The binder covers a surface of a PilZ domain-containing protein made of several strands and their adjoining loops. Nonpolar side chains lie on the strands, with acidic and basic residues nearby.

Target sequence: MIERRKNIRAKKNIPLKLADTAFDIITETVDISSSGVYCRVTRNLVPMSKIEVVLLIPGKDASSPTRKIRCKGVVVRTEPAIIKYADKAHYNIAIFFTDISKKDQKIAEDYVASGNLDPAEIQISQ

Starting design, a 66-residue minibinder: QDDDVIKISLTKNFGDATHTLDITIKNGKLSFLYEEEGPPPSKETRSKAVDEFFDVIEEVQQKLQQ

The two are predicted to dock like this:
């Protein structure tokens, strides 16, 4: 039996760096899951582009340090974004993680779970 | 009204190129905009500058958690 997993997304704005040989972009996530991020940038990144990803996951509490996740990803979707009063074209970019350590994926999973934790909402929707 | 908004702007120049990081803190929430203008410098120079900007973001985020 193939396991069915919900790909829970947290609507959190997390600092994000995207890089390859041609560019470096600093932005923030619109949302995040254990398998990827959705963000907005001012560069049209084409699907199938391979990129380096760095995320700054906040510590669990005020005394915990920021947890930095470094991995690789691929752009899986790019769409123009309409941003009110923007001076530049914006693009909504979906990125799938392709090379992420088990430790770092666990950090993302735990963050996503804590960011969406409403036991009634999450558990009822199953 | 922009009460309770903190804006921090950082700029680095590389010949004719300008790289800018604008950080906004509103209601304890961090956001930012990173922009590059002009002909890009070498990959090494650009990456170093971007890493320094990203380090600032990390420091601000850490302080806001407190």
């Amino acid at each position: 039996m193939i396991e069915r997993r919900k790909n829970i997304r947290a609507k959190k704005n997390i600092p994000l760096k995207l890089a390859d040989t041609a560019f470096d972009i600093i932005t923030e996530t619109v949302d995040i899951s254990s398998s990827g991020v959705y963000c907005r940038v001012t560069r049209n990144l084409v699907p199938m582009s391979k990129i380096e990803v760095v995320l700054l996951i906040p510590g669990k509490d005020a005394s915990s340090p920021t947890r930095k996740i470094r991995c690789k990803g691929v752009v899986v979707r790019t769409e123009p974004a309409i941003i009110k009063y923007a001076d530049k074209a914006h693009y909504n970019i979906a990125i799938f993680f392709t090379d992420i350590s088990k430790k770092d994926q666990k950090i993302a999973e735990d963050y996503v779970a804590s960011g969406n934790l409403d036991p009634a909402e999450i558990q009822i929707s199953q | 009204q922009d009460d309770d908004v903190i804006k921090i702007s950082l700029t680095k120049n590389f010949g004719d190129a300008t790289h800018t990081l604008d950080i906004t803190i509103k209601n304890g929430k961090l956001s930012f905009l990173y922009e590059e203008e002009g002909p890009p410098p070498s990959k090494e120079t650009r990456s170093k500058a971007v890493d320094e900007f990203f380090d600032v973001i990390e420091e601000v985020q850490q302080k806001l958690q407190q």

Every structure and binding outcome here comes from computation, and none has been measured.

At the start, the binder's helix runs from around target Asp24, across Pro15, Ile26 and Leu56, to the loop spanning Pro58 to Thr66. The binder's third strand adds Phe32 and Tyr34 beside target Ile26. All swaps are in the binder, and each mutant is made from, and compared with, the best design so far.

## Mutant 1

The modeled complex suggests that p.Phe32Tyr + p.Phe54Asp + p.Glu58Leu greatly loosens binding. Binder Phe54 originally nestles among target Pro15, Leu16, Lys17, Ile26, Val54 and Leu56, while binder Glu58 pairs with target Lys68. The mutant cannot be placed reliably. Putting a charge in that greasy patch is a likely cause, though no swap is isolated.

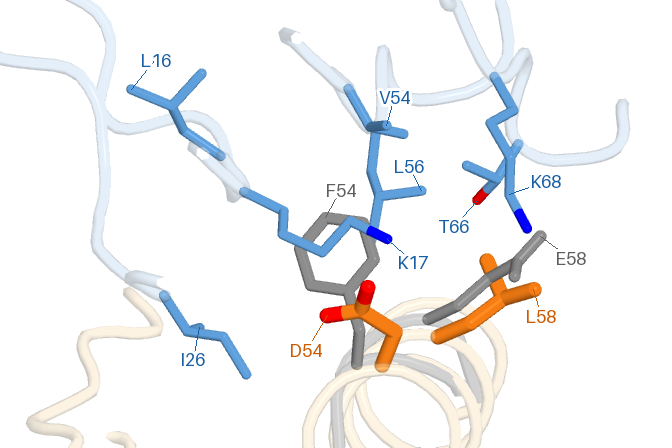
The p.Phe54Asp + p.Glu58Leu swaps are laid onto the earlier pose near target Ile26, Leu56 and Lys68, with old side chains gray, new ones orange and target residues blue. Dashes in these pictures mark polar contacts in a single prediction; the text counts only contacts that most of the models share.

## Mutant 2

With p.Lys29Arg + p.Ser47Arg + p.Gln61Met, the binder is predicted to hold the target more firmly. Where binder Ser47 hydrogen-bonds to target Asp24, the longer, positive arginine forms salt bridges to target Asp24 and Glu52 and reaches the Asp20 backbone, although binder Lys43 gives up its bonds there. Binder Met61 trades a backbone hydrogen bond for broader packing along target Leu56, Ile57 and Pro58. Binder Arg29 makes no lasting contact, so the helix swaps seem the likelier contributors. All three carry forward.

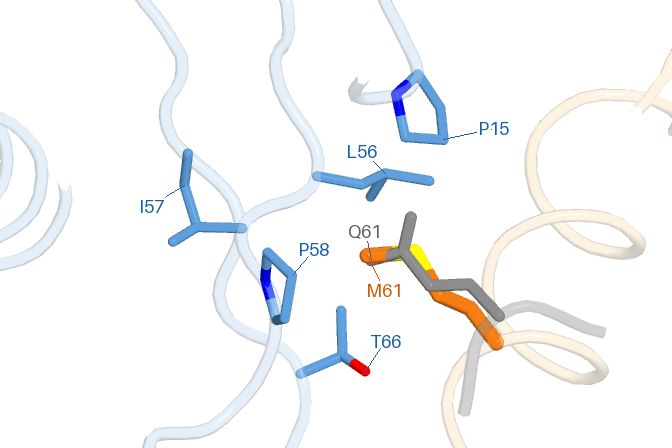
The p.Gln61Met swap is shown with target Pro15, Leu56, Ile57, Pro58 and Thr66.

## Mutant 3

The predicted grip of the p.Arg46Leu + p.Phe54Gln mutant loosens sharply. No trustworthy pose emerges. Leucine cannot reproduce binder Arg46's salt bridge to target Asp24, and a polar amide probably suits the nonpolar patch poorly.

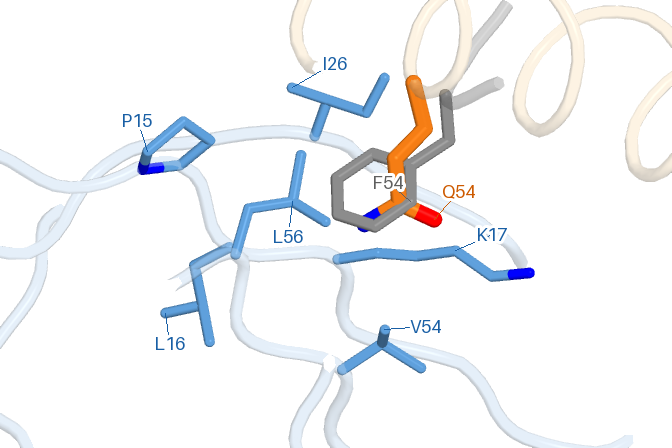
The p.Phe54Gln swap is shown among target Pro15, Ile26, Val54 and Leu56.

## Mutant 4

Modeling suggests that p.Phe54Gln + p.Gln62Phe + p.Gln65Asn weakens binding greatly. Before the swaps, binder Gln62 and Gln65 hydrogen-bond to the target loop around Thr66; afterward, the binder's placement is uncertain. The recurrence of Gln54 casts suspicion on it, but altered loop contacts could also matter.

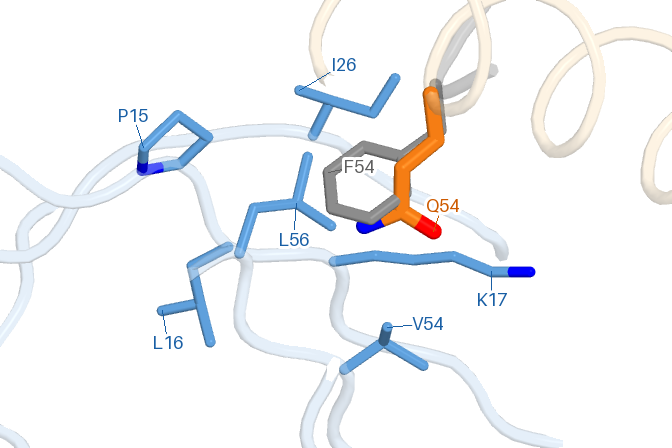
Target Leu16, Lys17, Ile26 and Leu56 appear around p.Phe54Gln.

## Mutant 5

With p.Arg46Val + p.Phe54Met, the binder is expected to hold about as firmly. Methionine keeps nonpolar contact with target Lys17, Ile26 and Leu56, while valine forfeits the salt bridge to target Asp24. New packing by binder Tyr34, Lys43 and Phe53 may compensate. Neither swap is kept.

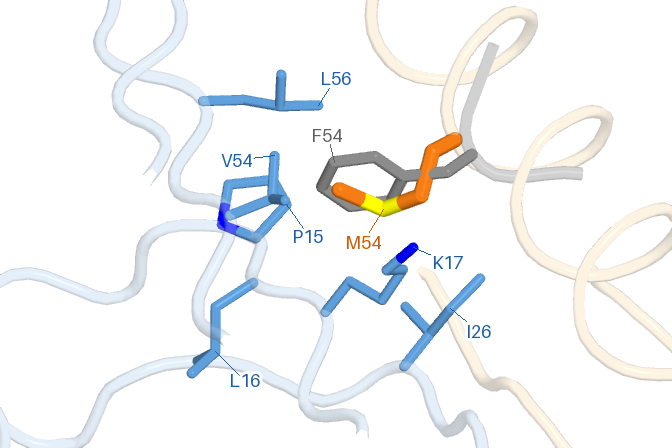
The p.Phe54Met swap is shown with target Lys17, Ile26 and Leu56.

## Mutant 6

The computed grip of p.Tyr34His + p.Glu36Tyr + p.Val50Ile + p.Gln65Phe loosens. Binder Phe65 still rests against target Pro58, but its ring cannot make glutamine's hydrogen bonds to target Gly59, Ser64 and Thr66. Binder His34 only grazes target Ile26, whereas binder Ile50 keeps valine's partners. The lost bonds and thinner packing are both plausible costs.

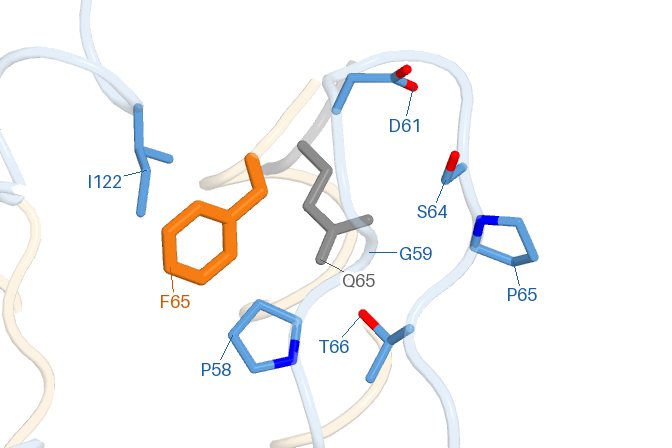
The p.Gln65Phe swap is shown beside target Pro58, Gly59, Ser64 and Thr66.

## Mutant 7

The modeled complex suggests that p.Phe32Leu + p.Arg47Asn + p.Phe54Tyr + p.Gln65Met loosens binding. Binder Tyr54 preserves the ring's packing and adds hydrogen bonds to the target backbone. However, the pose shifts, binder Leu32 covers less of the target, Asn47 loses the salt bridges and Met65 loses the loop hydrogen bonds. Extra bonds at one position need not improve the whole interface.

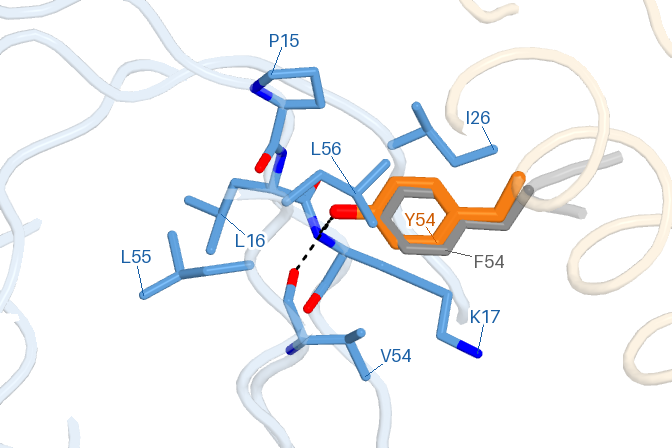
The p.Phe54Tyr swap is shown with target Pro15, Leu16, Lys17 and Val54.

## Mutant 8

With p.Arg47Asn + p.Asp51Gln, the binder is predicted to hold far less firmly. Binder Asn47 scarcely reaches target Asp24, and binder Gln51 turns a salt bridge with target Lys17 into a hydrogen bond. Binder Arg46 also loses its bridge to target Asp24, so weakened charge pairing is the natural inference.

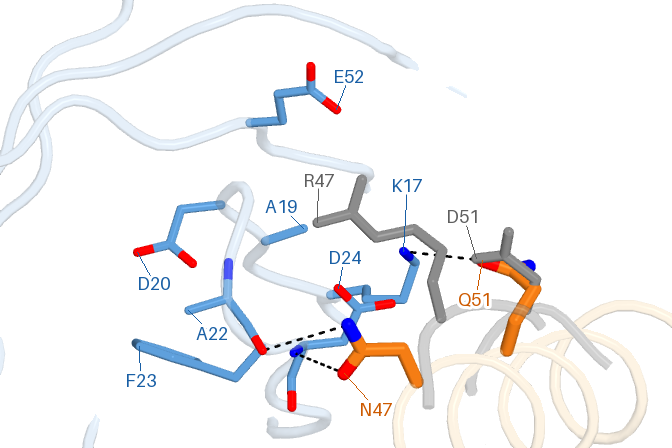
The p.Arg47Asn + p.Asp51Gln swaps appear with target Lys17, Asp20, Asp24 and Glu52.

## Mutant 9

The modeled grip of p.Tyr34Ala + p.Arg46Phe + p.Gln66Arg slackens. Binder Phe46 lies against target Asp24 but cannot complement its charge. Binder Ala34 still meets target Ile26 with a much smaller side chain, and binder position 66 stays peripheral. Lost charge, lost bulk or both may be responsible.

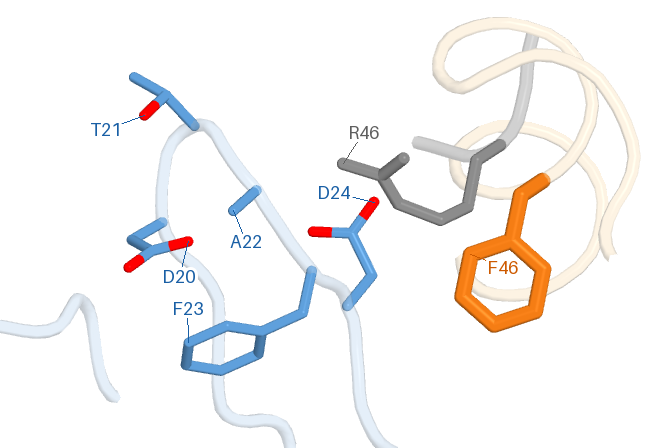
The p.Arg46Phe swap is shown beside target Asp20 through Asp24.

## Mutant 10

The modeled complex suggests that p.Leu30Met + p.Glu36Gln tightens binding. Binder Glu36 sits near target Asp24, acid beside acid; neutral glutamine hydrogen-bonds to that residue's backbone and may relieve repulsion. Binder Met30 just brushes target Pro15. Elsewhere, binder Glu37 pairs with target Lys88, and binder Arg46 bonds to the backbone of target Thr21. Both swaps carry forward, their separate shares unknown.

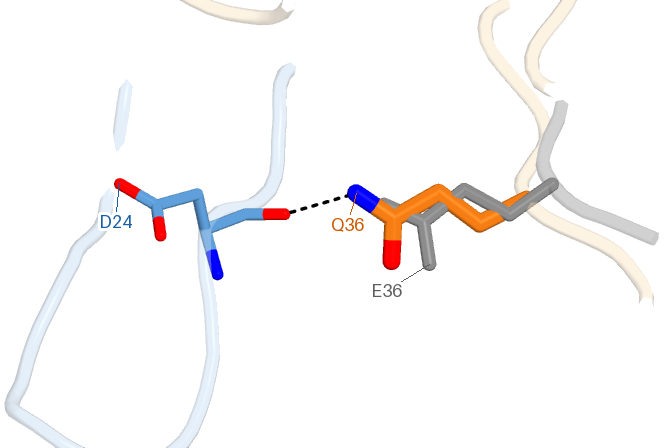
The p.Glu36Gln swap is shown next to target Asp24.

## Mutant 11

With p.Phe54Met + p.Gln66Tyr, the binder is expected to hold less firmly. Methionine misses target Pro15 and Leu16, which the ring reaches, and the bridge to target Lys88 disappears. Binder Tyr66 does gain a bond to the backbone of target Asn13. Taken with mutant 5, methionine looks tolerable in some settings, with no evident advantage.

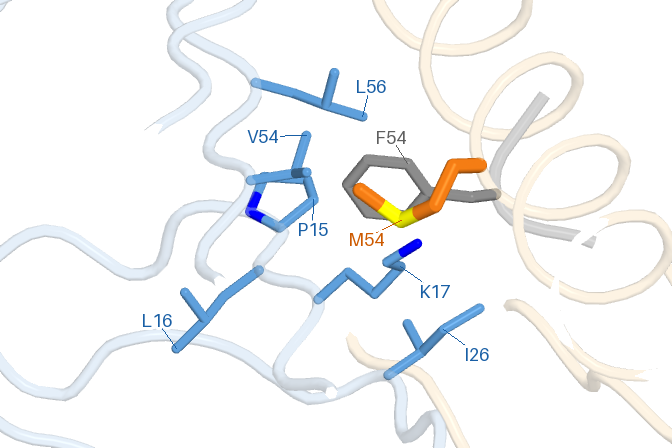
Target Pro15, Leu16, Ile26 and Val54 appear around p.Phe54Met.

## Mutant 12

The predicted grip of p.Glu35Asn + p.Arg47Ile + p.Asp51Glu + p.Gln66Met stays about the same. Binder Ile47 abandons arginine's contacts, but the longer binder Glu51 pairs with target Arg70 as well as Lys17, and binder Asn35 hydrogen-bonds to target Lys88. These gains may offset the loss. The swaps are not kept.

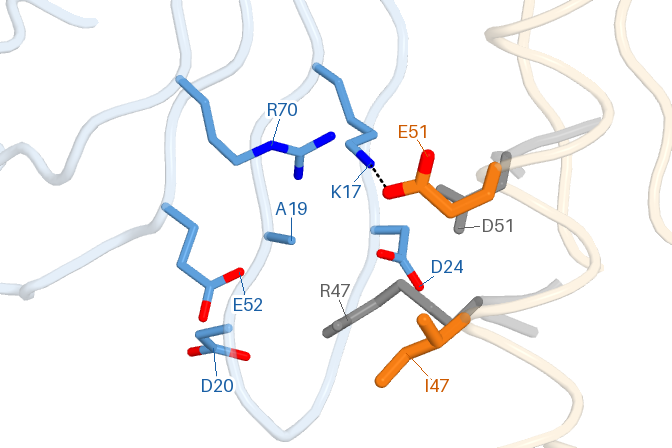
The p.Arg47Ile + p.Asp51Glu swaps appear with target Lys17, Asp24 and Arg70.

## Mutant 13

Modeling suggests that p.His19Leu + p.Lys43Glu + p.Phe53Met + p.Ile57Leu strengthens binding. The swapped residues' contacts do not explain why: binder Leu19 stays off the interface, while Glu43, Met53 and Leu57 find no new partners. Binder Arg46 gains contact with target Asp20 and Ala22, but other bonds vanish, including those of binder Gln36 and Glu37. All four swaps carry forward.

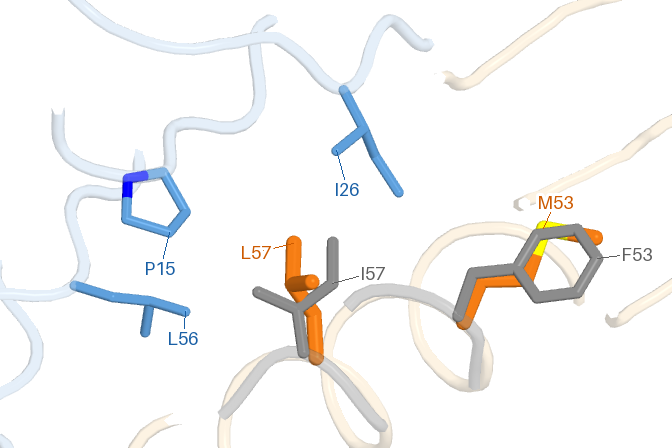
The p.Phe53Met + p.Ile57Leu swaps appear with target Pro15, Ile26 and Leu56.

## Mutant 14

With p.Tyr34Phe + p.Arg47Met + p.Asp55Asn + p.Leu57Ile, the computed hold is much weaker. Packing persists at binder positions 34 and 57. Binder Met47 and Asn55, however, surrender salt bridges to target Asp24 and Lys68 respectively. As in mutant 8, removing complementary charges together appears costly.

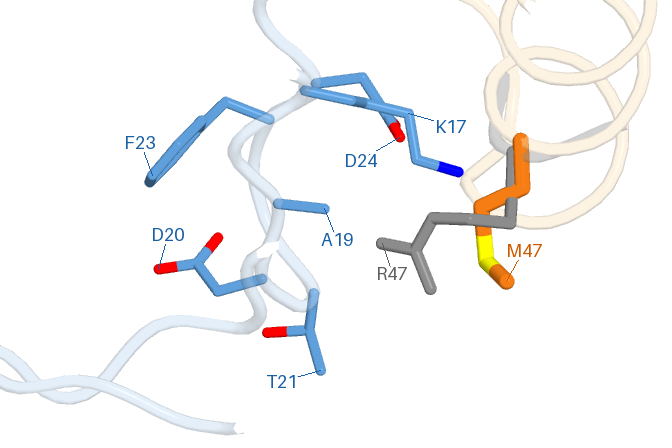
The p.Arg47Met swap is shown near target Lys17, Asp20 and Asp24.

## Mutant 15

The predicted grip of p.Phe32Ser + p.Glu43Arg + p.Phe54Trp + p.Gln66Met loosens. Binder Trp54 meets the same target residues as phenylalanine. Small binder Ser32 makes a backbone hydrogen bond to target Glu28 but gives up packing against target Pro15 and Ile26 through Glu28. That loss may matter, though a cost from tryptophan's bulk cannot be excluded.

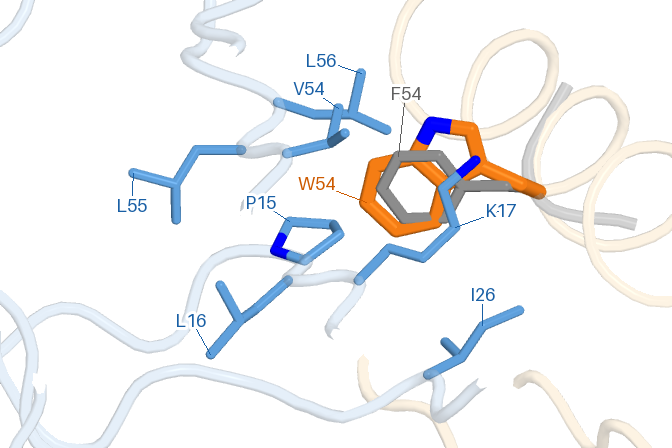
The p.Phe54Trp swap is shown among target Pro15, Ile26, Val54 and Leu56.

## Mutant 16

The modeled complex suggests that p.Arg46Met + p.Gln65Tyr greatly loosens binding. Binder Met46 lacks arginine's bridge to target Asp24 and its bonds to the Asp20 and Thr21 backbones. Binder Tyr65 leans on target Asp61 and Ala62 instead of bonding to Gly59 and Thr66. Losing polar anchors at both ends of the helix probably explains the drop.

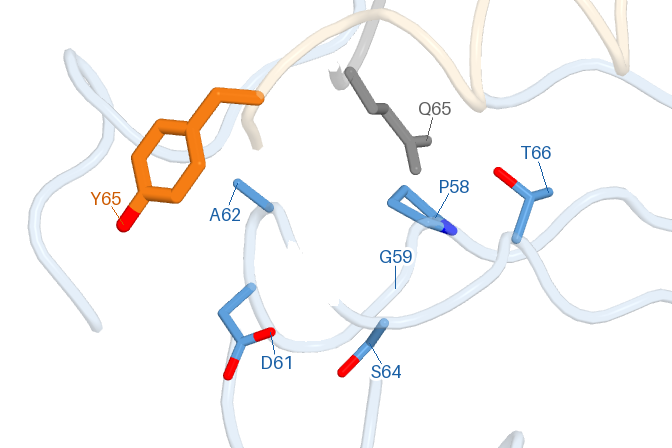
The p.Gln65Tyr swap is shown with target Gly59, Asp61, Ala62 and Thr66.

## Mutant 17

With p.Arg47Glu + p.Phe54Lys, the binder is predicted to hold far less firmly. There is no dependable pose, so any explanation rests on the earlier one. There, binder Glu47 would face the like charge of target Asp24, and binder Lys54 would bring a charge into the nonpolar patch.

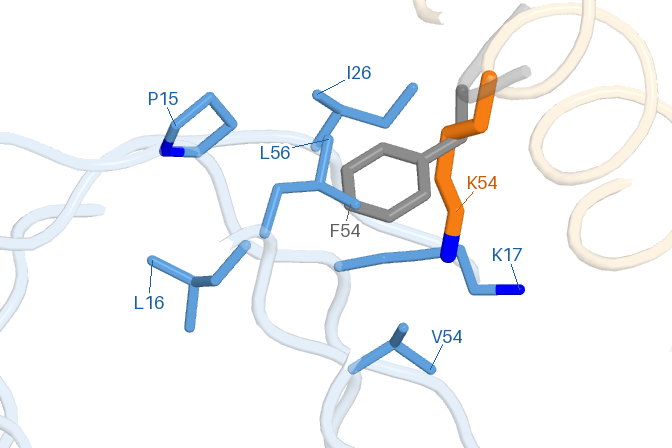
The p.Phe54Lys swap is laid onto the earlier pose near target Lys17, Ile26 and Leu56.

## Mutant 18

The modeled grip of p.Tyr34Met + p.Glu43Ser + p.Arg46His + p.Met61Gln loosens greatly. Binder His46 touches target Asp24 without arginine's salt bridge or backbone bonds. Binder Gln61 regains its bond to the backbone of target Leu56 but withdraws from Pro58 and Thr66. Either change could contribute; meanwhile binder Met34 keeps tyrosine's partners, and Ser43 only skims target Thr21.

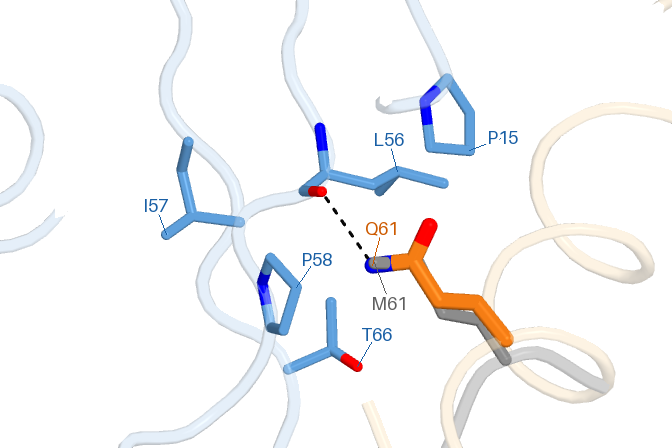
The p.Met61Gln swap is shown with target Pro15, Leu56, Pro58 and Thr66.

## What the predictions favor

The best design overall is mutant 13, which also carries the swaps of mutants 2 and 10. Its interface is modeled with confidence, and its predicted binding is far better than the starting design's.

Final sequence: QDDDVIKISLTKNFGDATLTLDITIKNGRMSFLYEQEGPPPSEETRRKAVDEMFDVLEEVMQKLQQ

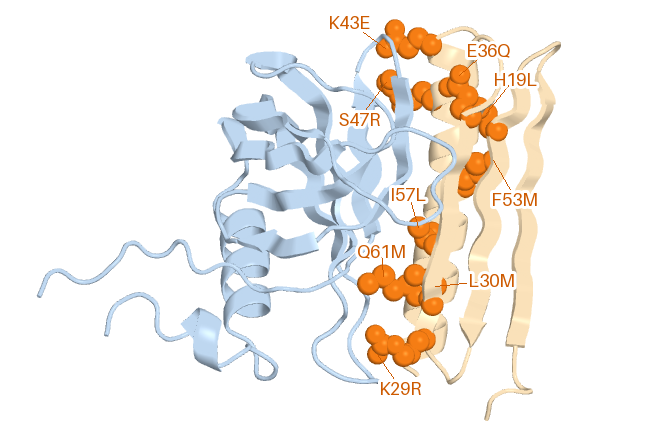
The final complex shows the target in pale blue and the binder in pale orange, with side chains that differ from the start as orange spheres.

At the center, the predictions favor phenylalanine at binder position 54, against the target patch around Pro15, Ile26 and Leu56. Binder Phe32, Tyr34, Val50, Leu57 and Met61 extend this nonpolar cover. Every mutant with aspartate, lysine or glutamine at binder position 54 loses a reliable pose, and none with methionine, tyrosine or tryptophan improves, though all carry other swaps too.

Around that center, the models favor matching charges: binder Arg46 and Arg47 toward target Asp24 and the nearby backbone, an acid at binder position 51 toward target Lys17, and binder Asp55 and Glu58 toward target Lys68. Each arginine is replaced once without clear cost, alongside new contacts elsewhere. At the target loop around Thr66, the favored design keeps the hydrogen-bonding amides of binder Gln62 and Gln65. The predictions argue against putting a charge or amide in the central patch, replacing binder Gln65 with a bulky hydrophobic side chain, or removing salt bridges without compensation.